# Side-chain replacements in a minibinder against a DNL-type domain

A surface that mixes exposed hydrocarbon with charged groups poses a chemical problem: a binder must cover the nonpolar parts while leaving each charge a partner or access to water. The target here, a eukaryotic DNL-type domain-containing protein, presents such a surface to a 64-residue minibinder.

Target sequence: MVKHKDYKKSDLVSILSSNVSKERNRAVKLLKKFEPLPRKHLDSKFDPKSAVVHKYSSLKAFMCWRCDKVKQTNVKVHWDTSEGLKVICISCHGNLLAMKEVEKVRKENNTNKEIVKNLSNM

Starting binder sequence: SIEEEDFDFNNSDEEYEEVKEELEELIKDPDISREERIFYTYMLKILIWIHEGEEGEYPPNFDL

Predicted structure:
Amino acid sequence: MVKHKDYKKSDLVSILSSNVSKERNRAVKLLKKFEPLPRKHLDSKFDPKSAVVHKYSSLKAFMCWRCDKVKQTNVKVHWDTSEGLKVICISCHGNLLAMKEVEKVRKENNTNKEIVKNLSNM
Amino acid sequence: SIEEEDFDFNNSDEEYEEVKEELEELIKDPDISREERIFYTYMLKILIWIHEGEEGEYPPNFDL
Repeated sequence: MVKHKDYKKSDLVSILSSNVSKERNRAVKLLKKFEPLPRKHLDSKFDPKSAVVHKYSSLKAFMCWRCDKVKQTNVKVHWDTSEGLKVICISCHGNLLAMKEVEKVRKENNTNKEIVKNLSNM
Repeated sequence: SIEEEDFDFNNSDEEYEEVKEELEELIKDPDISREERIFYTYMLKILIWIHEGEEGEYPPNFDL
């Protein structure tokens, strides 16, 4: 007979910091069954380049604050915000950095169009 | 236009090669925009840094 124990999401998240790898791995599997909350949006004033990236010799289990998905990986990103330190996954952080690069290109293209229009009016 | 996507960079070594090839194919597609090519190139650099260690600094230098 198999008994299924219902866990609260918050209880499973707290187990991610356990020293017992079997408990952490179980919590990871159970957390994957939860529907993630919508992605959080950070204030556009925050610079993703100010984050501190930690690469470890072993896999770490944690919840990504931004995408609300459980991660088991060797990279955590610590992002110091006005609301405190946030732990996010490398996918969220890398995505935000890449979008910032795309925004630079968009801005350059718009500026060049403005300059060309102004010169043609001379 | 590029919208934010959650690429899962937490891959096994086996999955890493598949995801890497997928990004390389996206980058080679002549029909993608410059914005898309920049985005996928940046994601590819991050993926490589995660799995292959010390090549490139994080955040990757995107000056291509």

All structures and binding effects are computed rather than measured, and may be mistaken. Each variant is made from and compared with the current lead, initially the starting design.

## E4K and I46A

Together, E4K and I46A are predicted to destabilize the complex. Binder loop residue Glu4 forms salt bridges with target Arg39 and Arg66, while Ile46, in the binder's second helix, rests on target Gly94. Charge reversal and lost packing could both matter, but the variant cannot be placed reliably.

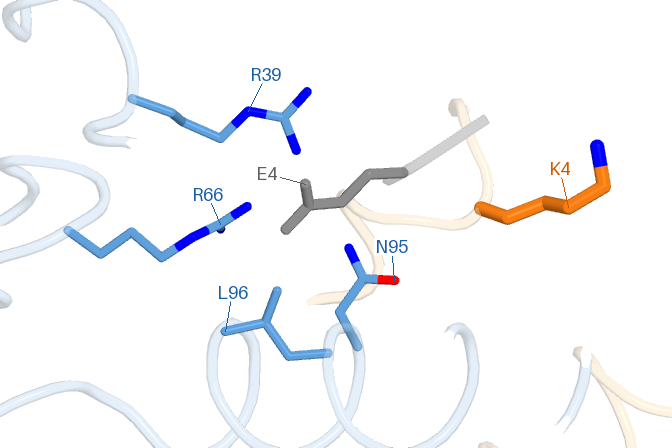
E4K on the earlier pose, with the old side chain gray, the new one orange, and target Arg39, Arg66, Asn95 and Leu96 blue. In every panel, a dashed line is a polar contact in that particular model; the text counts only contacts that most of the models share.

## Y58I

Y58I is predicted to destabilize the complex greatly. From the binder's C-terminal loop, Tyr58 touches target Val53, Ile90, His93 and Leu97 and hydrogen-bonds to His93. Isoleucine has neither ring nor hydroxyl, a plausible cause, although the variant's pose is uncertain.

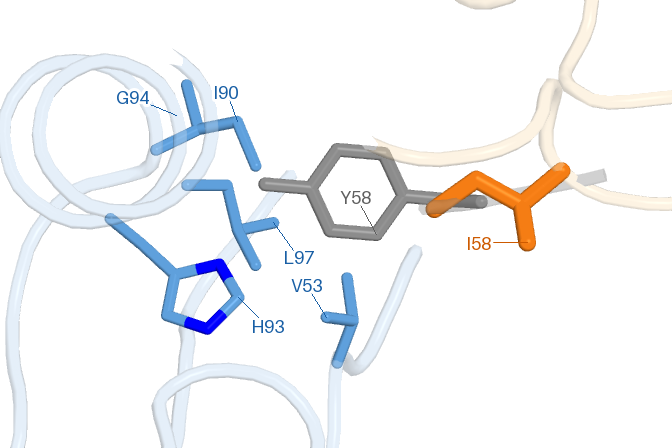
Y58I on the earlier pose, with target Val53, Ile90, His93 and Leu97.

## Y42I

The second-helix replacement Y42I is predicted to stabilize the complex greatly, and the variant becomes the current lead. Isoleucine keeps the tyrosine's contacts with target Ala98 and Glu101 but gives up Leu97. The pose shifts: binder Glu4 loses its salt bridge to target Arg66, while binder Glu5 and Asp6 settle along target Phe34 and Glu35. The smaller side chain may let the helix seat differently.

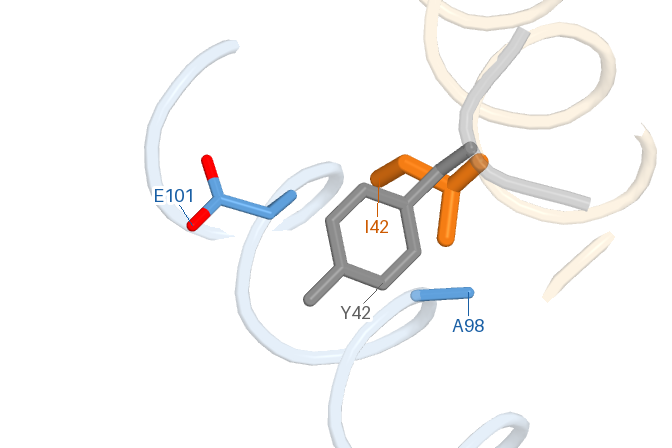
Y42I with target Ala98 and Glu101, the old binder overlaid on the new pose.

## Y40F

Predicted stability is essentially unchanged by Y40F, which is not retained. Second-helix Tyr40 only grazes target Lys8, and phenylalanine only grazes target Phe34, so the hydroxyl appears to contribute little.

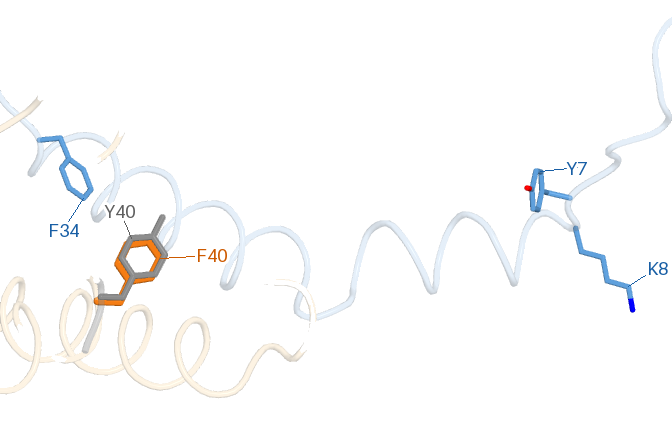
Y40F with target Tyr7, Lys8 and Phe34.

## R34Q

R34Q leaves the complex about as stable in the prediction, and the lead stands. Both side chains reach from the second helix to target Val105. A salt bridge to target Glu108 gives way to a hydrogen bond with Asn109, perhaps an even trade.

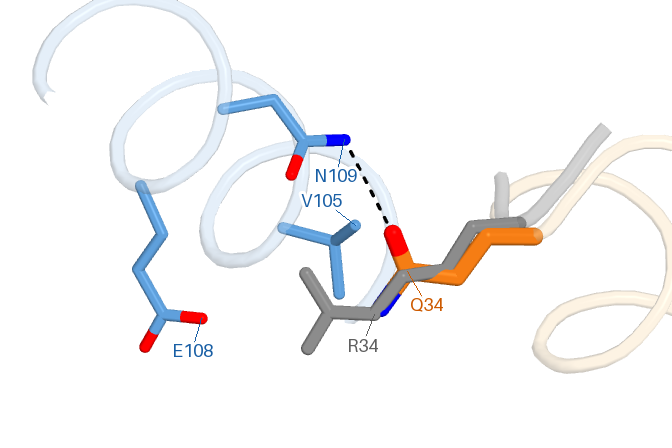
R34Q with target Val105, Glu108 and Asn109.

## E21I

In the first helix, E21I is predicted to destabilize the complex. Binder Glu21 pairs with target Arg26, whereas isoleucine finds no lasting contact. Losing this salt bridge is the likely cost.

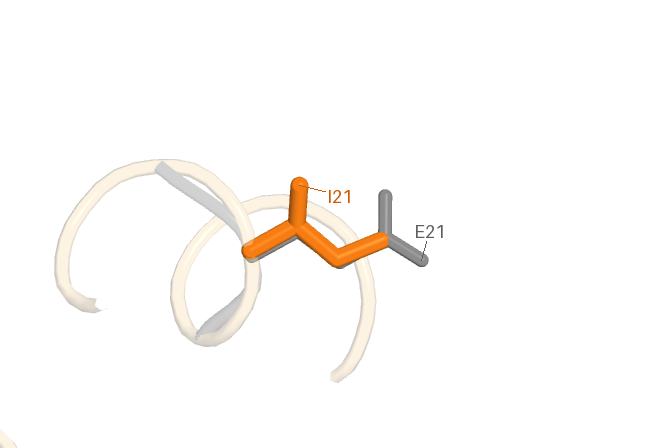
E21I, the old binder overlaid on the new pose, with no target residue near enough to draw.

## F7R

Destabilization is predicted for F7R. In the binder's N-terminal loop, Phe7 lies against target Leu30, Lys33 and Phe34. Arginine keeps the backbone hydrogen bond to target Asn95 but loses that packing, and the pose shifts. A charged side chain probably suits this patch of hydrocarbon poorly.

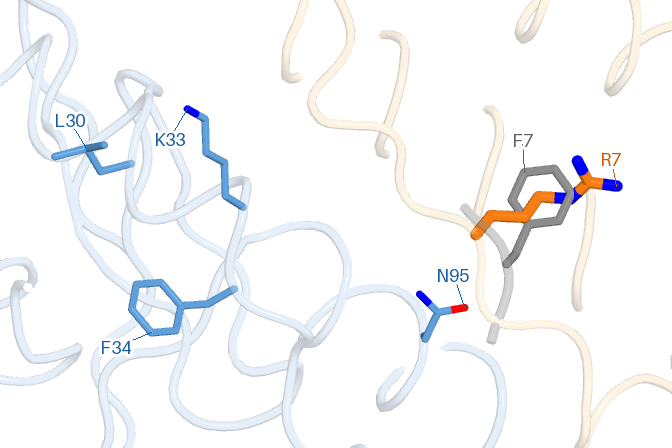
F7R with target Leu30, Lys33, Phe34 and Asn95.

## E3M

E3M has little predicted effect on stability and is set aside. This binder loop position exchanges a salt bridge with target Arg106 for nonpolar contact with Val102. Binder Glu4 takes over the salt bridge, which may cushion the change.

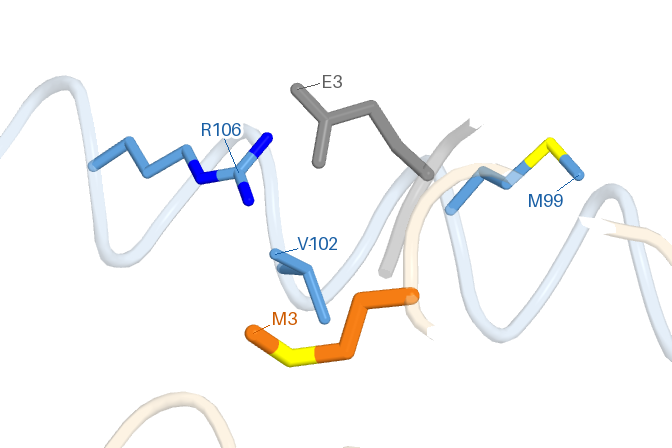
E3M with target Met99, Val102 and Arg106.

## E5F

E5F is predicted to destabilize the complex. Binder Glu5 lies along target Phe34 and Glu35, but phenylalanine merely brushes target Arg39 and Asn95. In the shifted pose, binder Asp6 loses its backbone bond to target Glu35, and binder Phe7 leaves target Lys33 and Phe34. The ring seems to unsettle its neighbours for little return.

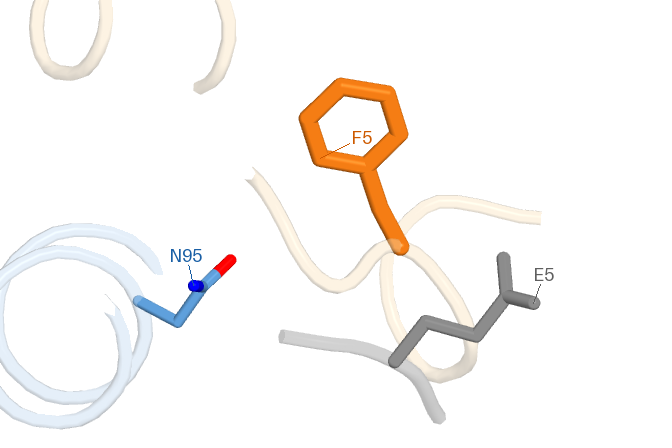
E5F with target Asn95, the old binder overlaid on the new pose.

## E3F and F9Y

The pair E3F and F9Y is predicted to stabilize the complex, and both enter the current lead. Binder position 3 trades its salt bridge to target Arg106 for packing against Val102, while position 9 stays on target Ser91. Binder Ile2 and Met43 also gain contact with target Phe34, as binder Phe39 leaves it for target Met99. Neither loop replacement can be credited alone, and methionine at position 3 reaches Val102 without benefit.

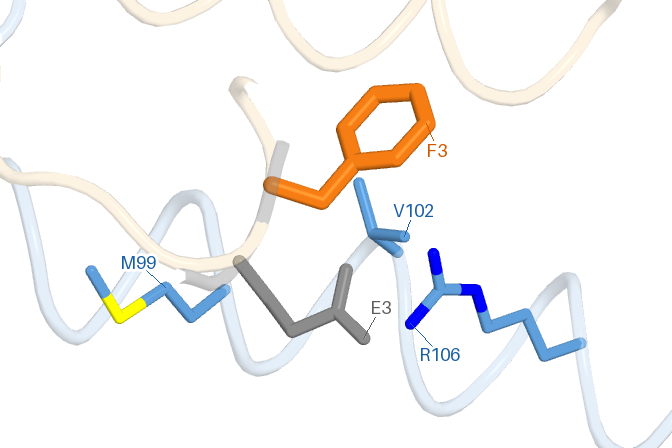
E3F with target Met99, Val102 and Arg106.

## F7M and I46V

Combining F7M with I46V is predicted to destabilize the complex severely. Methionine loses the ring's contacts with target Leu30, Lys33 and Phe34, and binder position 46 moves from target Gly94 to Ile90 as the pose shifts. This variant alone cannot apportion the loss.

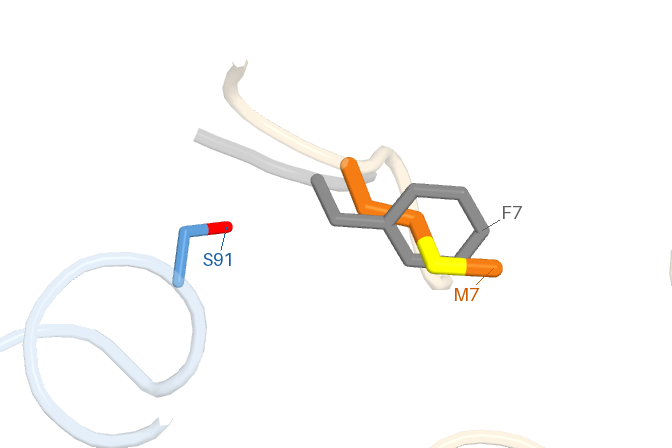
F7M with target Ser91, the old binder overlaid on the new pose.

## I46V

By itself, I46V makes no appreciable difference to predicted stability, and the lead keeps Ile46. Isoleucine rests on target Gly94, while valine only skims Gly94 and Ile90. Tolerance of this shortening points to F7M, or the combination, as the cause of the preceding loss.

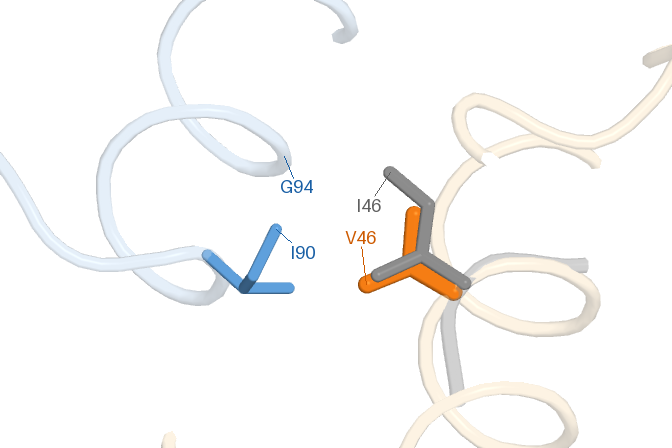
I46V with target Ile90 and Gly94.

## I42Y

The reversion I42Y is predicted to destabilize the complex greatly. Tyrosine regains target Leu97 alongside Ala98 and Glu101, but the pose shifts and binder Ile2 and Glu5 leave target Phe34. Both directions of this replacement thus favor isoleucine, suggesting that an extra local contact can come at the expense of the overall fit.

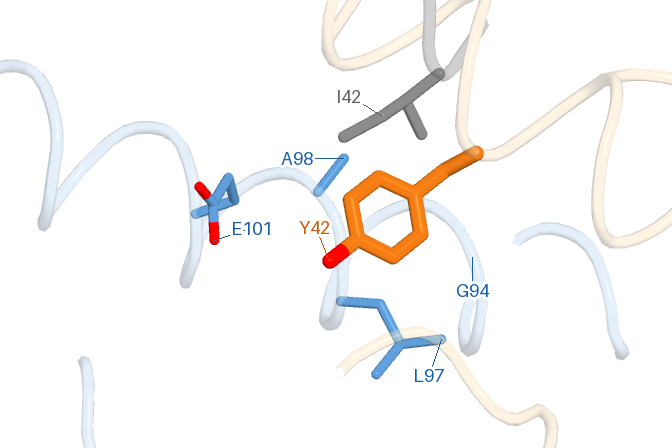
I42Y with target Gly94, Leu97, Ala98 and Glu101.

## E54L

E54L, in the loop after the second helix, is predicted to stabilize the complex and joins the current lead. Glutamate hardly reaches target Lys55, Thr73 and Asn74, whereas leucine nestles against Lys55, Val75 and Ile90. Covering this nonpolar surface plausibly explains the gain. The backbones of binder Phe7 and Tyr9 also gain hydrogen bonds to target Ser91, although binder Phe3 leaves target Val102.

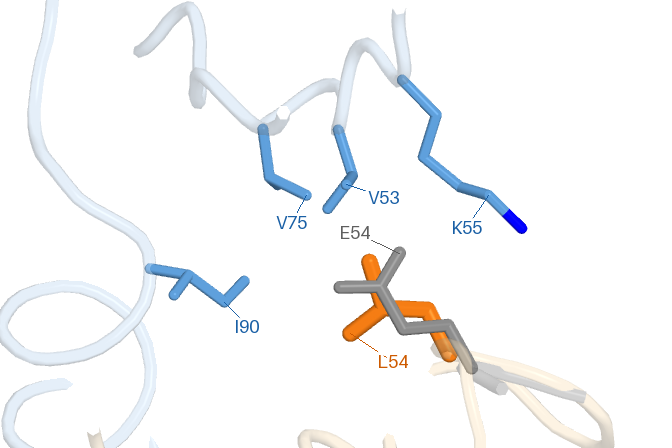
E54L with target Val53, Lys55, Val75 and Ile90, the old binder overlaid on the new pose.

## F62Y

A large destabilization is predicted for F62Y. Either ring lies against target Glu101 from the binder's C-terminal loop, and contacts elsewhere are both gained and lost. These changes do not explain why one hydroxyl costs so much.

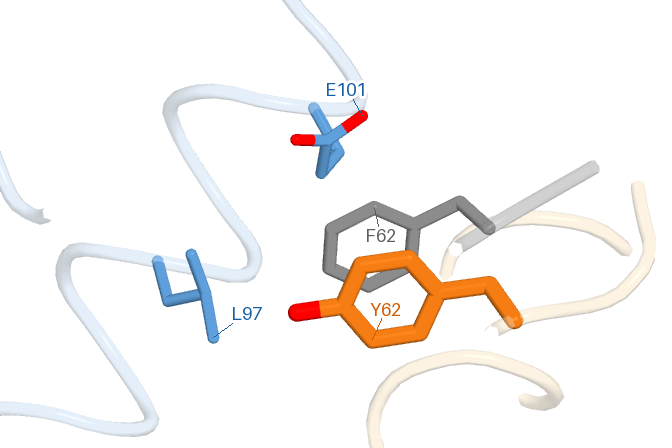
F62Y with target Leu97 and Glu101.

## E18R and L64Y

E18R with L64Y is predicted to destabilize the complex strongly. First-helix Glu18 touches target Arg26 and forms a salt bridge with Lys29, while arginine holds no steady contact. At the binder's terminus, Tyr64 keeps leucine's contact with target Glu101 and adds a hydrogen bond. Repulsion of Arg18 is plausible, but the pose differs and neither replacement is isolated.

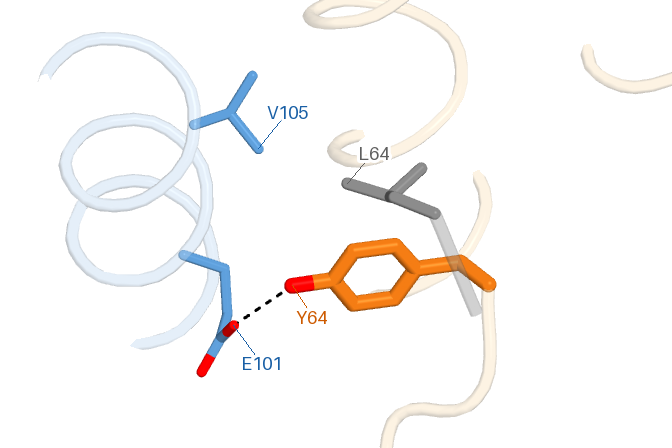
L64Y with target Glu101 and Val105.

## D8Y and Y58D

With D8Y and Y58D, the complex is predicted to be far less stable. Binder Asp8 holds target Lys33 through a salt bridge and a backbone hydrogen bond, whereas Tyr8 meets target Ser91 in a different pose. Binder Asp58 retains none of tyrosine's packing or hydrogen bonds with target Pro48 and His93. Either loss could contribute.

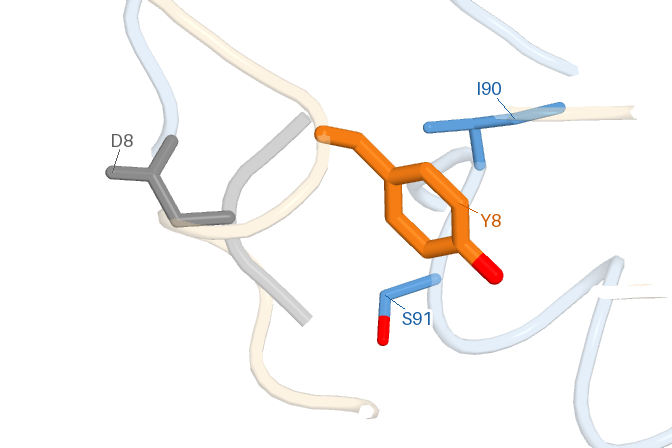
D8Y with target Ile90 and Ser91, the old binder overlaid on the new pose.

## F7M

F7M alone is predicted to destabilize the complex greatly. The binder adopts another pose, where methionine keeps a backbone bond to target Ser91 but loses Leu30, Lys33, Phe34 and Asn95. Since arginine is also unfavorable here, the flat, rigid ring probably supplies something that flexible chains cannot, even nonpolar ones.

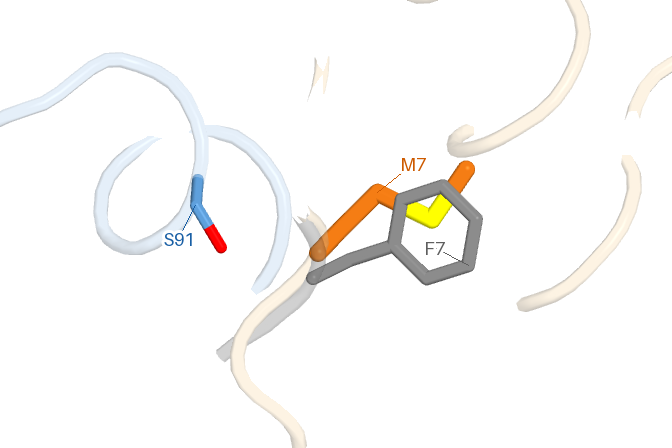
F7M with target Ser91, the old binder overlaid on the new pose.

## I46N and E55Q

Jointly, I46N and E55Q are predicted to destabilize the complex severely. Binder Ile46 covers target Gly94, Leu97 and Ala98, while asparagine offers only a hydrogen bond to the Gly94 backbone, and the pose shifts. Binder loop position 55 scarcely meets target Lys55 in either form. Polarity at position 46 is therefore the likelier cause, though it is not isolated.

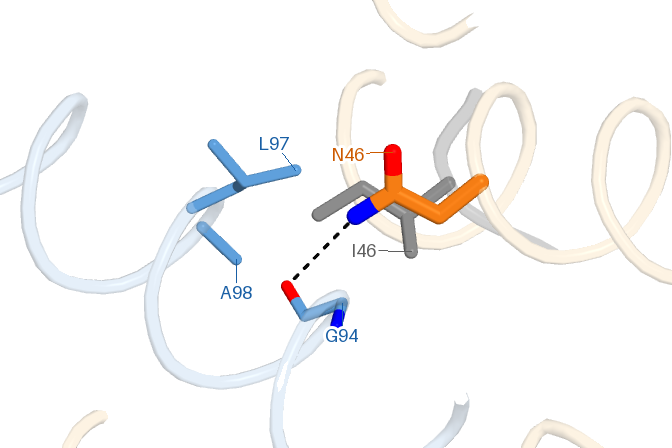
I46N with target Gly94, Leu97 and Ala98.

## The design carrying E3F, F9Y, Y42I and E54L

The highest-ranked design carries these four replacements and is predicted to form a far more stable complex than the starting design, with a confidently modelled interface.

Final binder sequence: SIFEEDFDYNNSDEEYEEVKEELEELIKDPDISREERIFYTIMLKILIWIHEGLEGEYPPNFDL

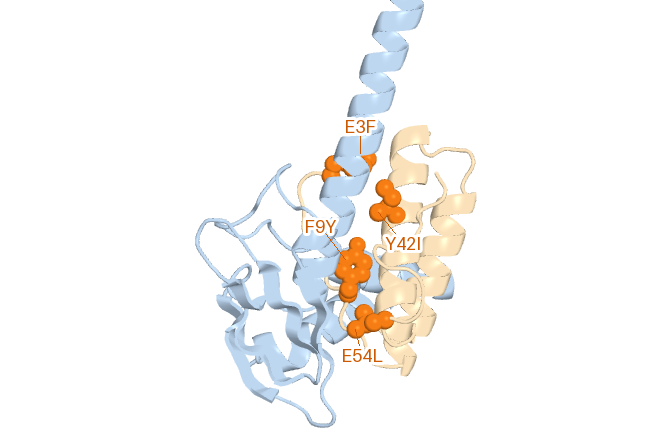
The final complex, with the target pale blue, the binder pale orange, and side chains that differ from the start as orange spheres.

## What the target asks of a binder

The predictions favor aliphatic side chains where the binder's second helix meets the target helix bearing Gly94, Ala98 and Glu101. Binder position 42 prefers isoleucine to tyrosine, and position 46 accepts isoleucine or valine. Nearby, leucine at binder position 54 suits target Val75 and Ile90 better than glutamate does.

In the binder's loops, they favor particular aromatic residues: Phe7 against target Leu30, Lys33 and Phe34, Tyr58 against target Pro48 and His93, and Phe62 beside target Glu101. Binder Phe3 and Tyr9 are supported only as a pair. Acidic side chains suit the target's basic stretch, most clearly binder Glu21 opposite target Arg26, with weaker evidence for binder Asp8 and Glu18.

The predictions argue against arginine or methionine at binder position 7, phenylalanine at 5, isoleucine at 21 or 58, and tyrosine at 42 or 62. Alanine and asparagine at 46 also warrant caution, although each is seen only alongside another replacement.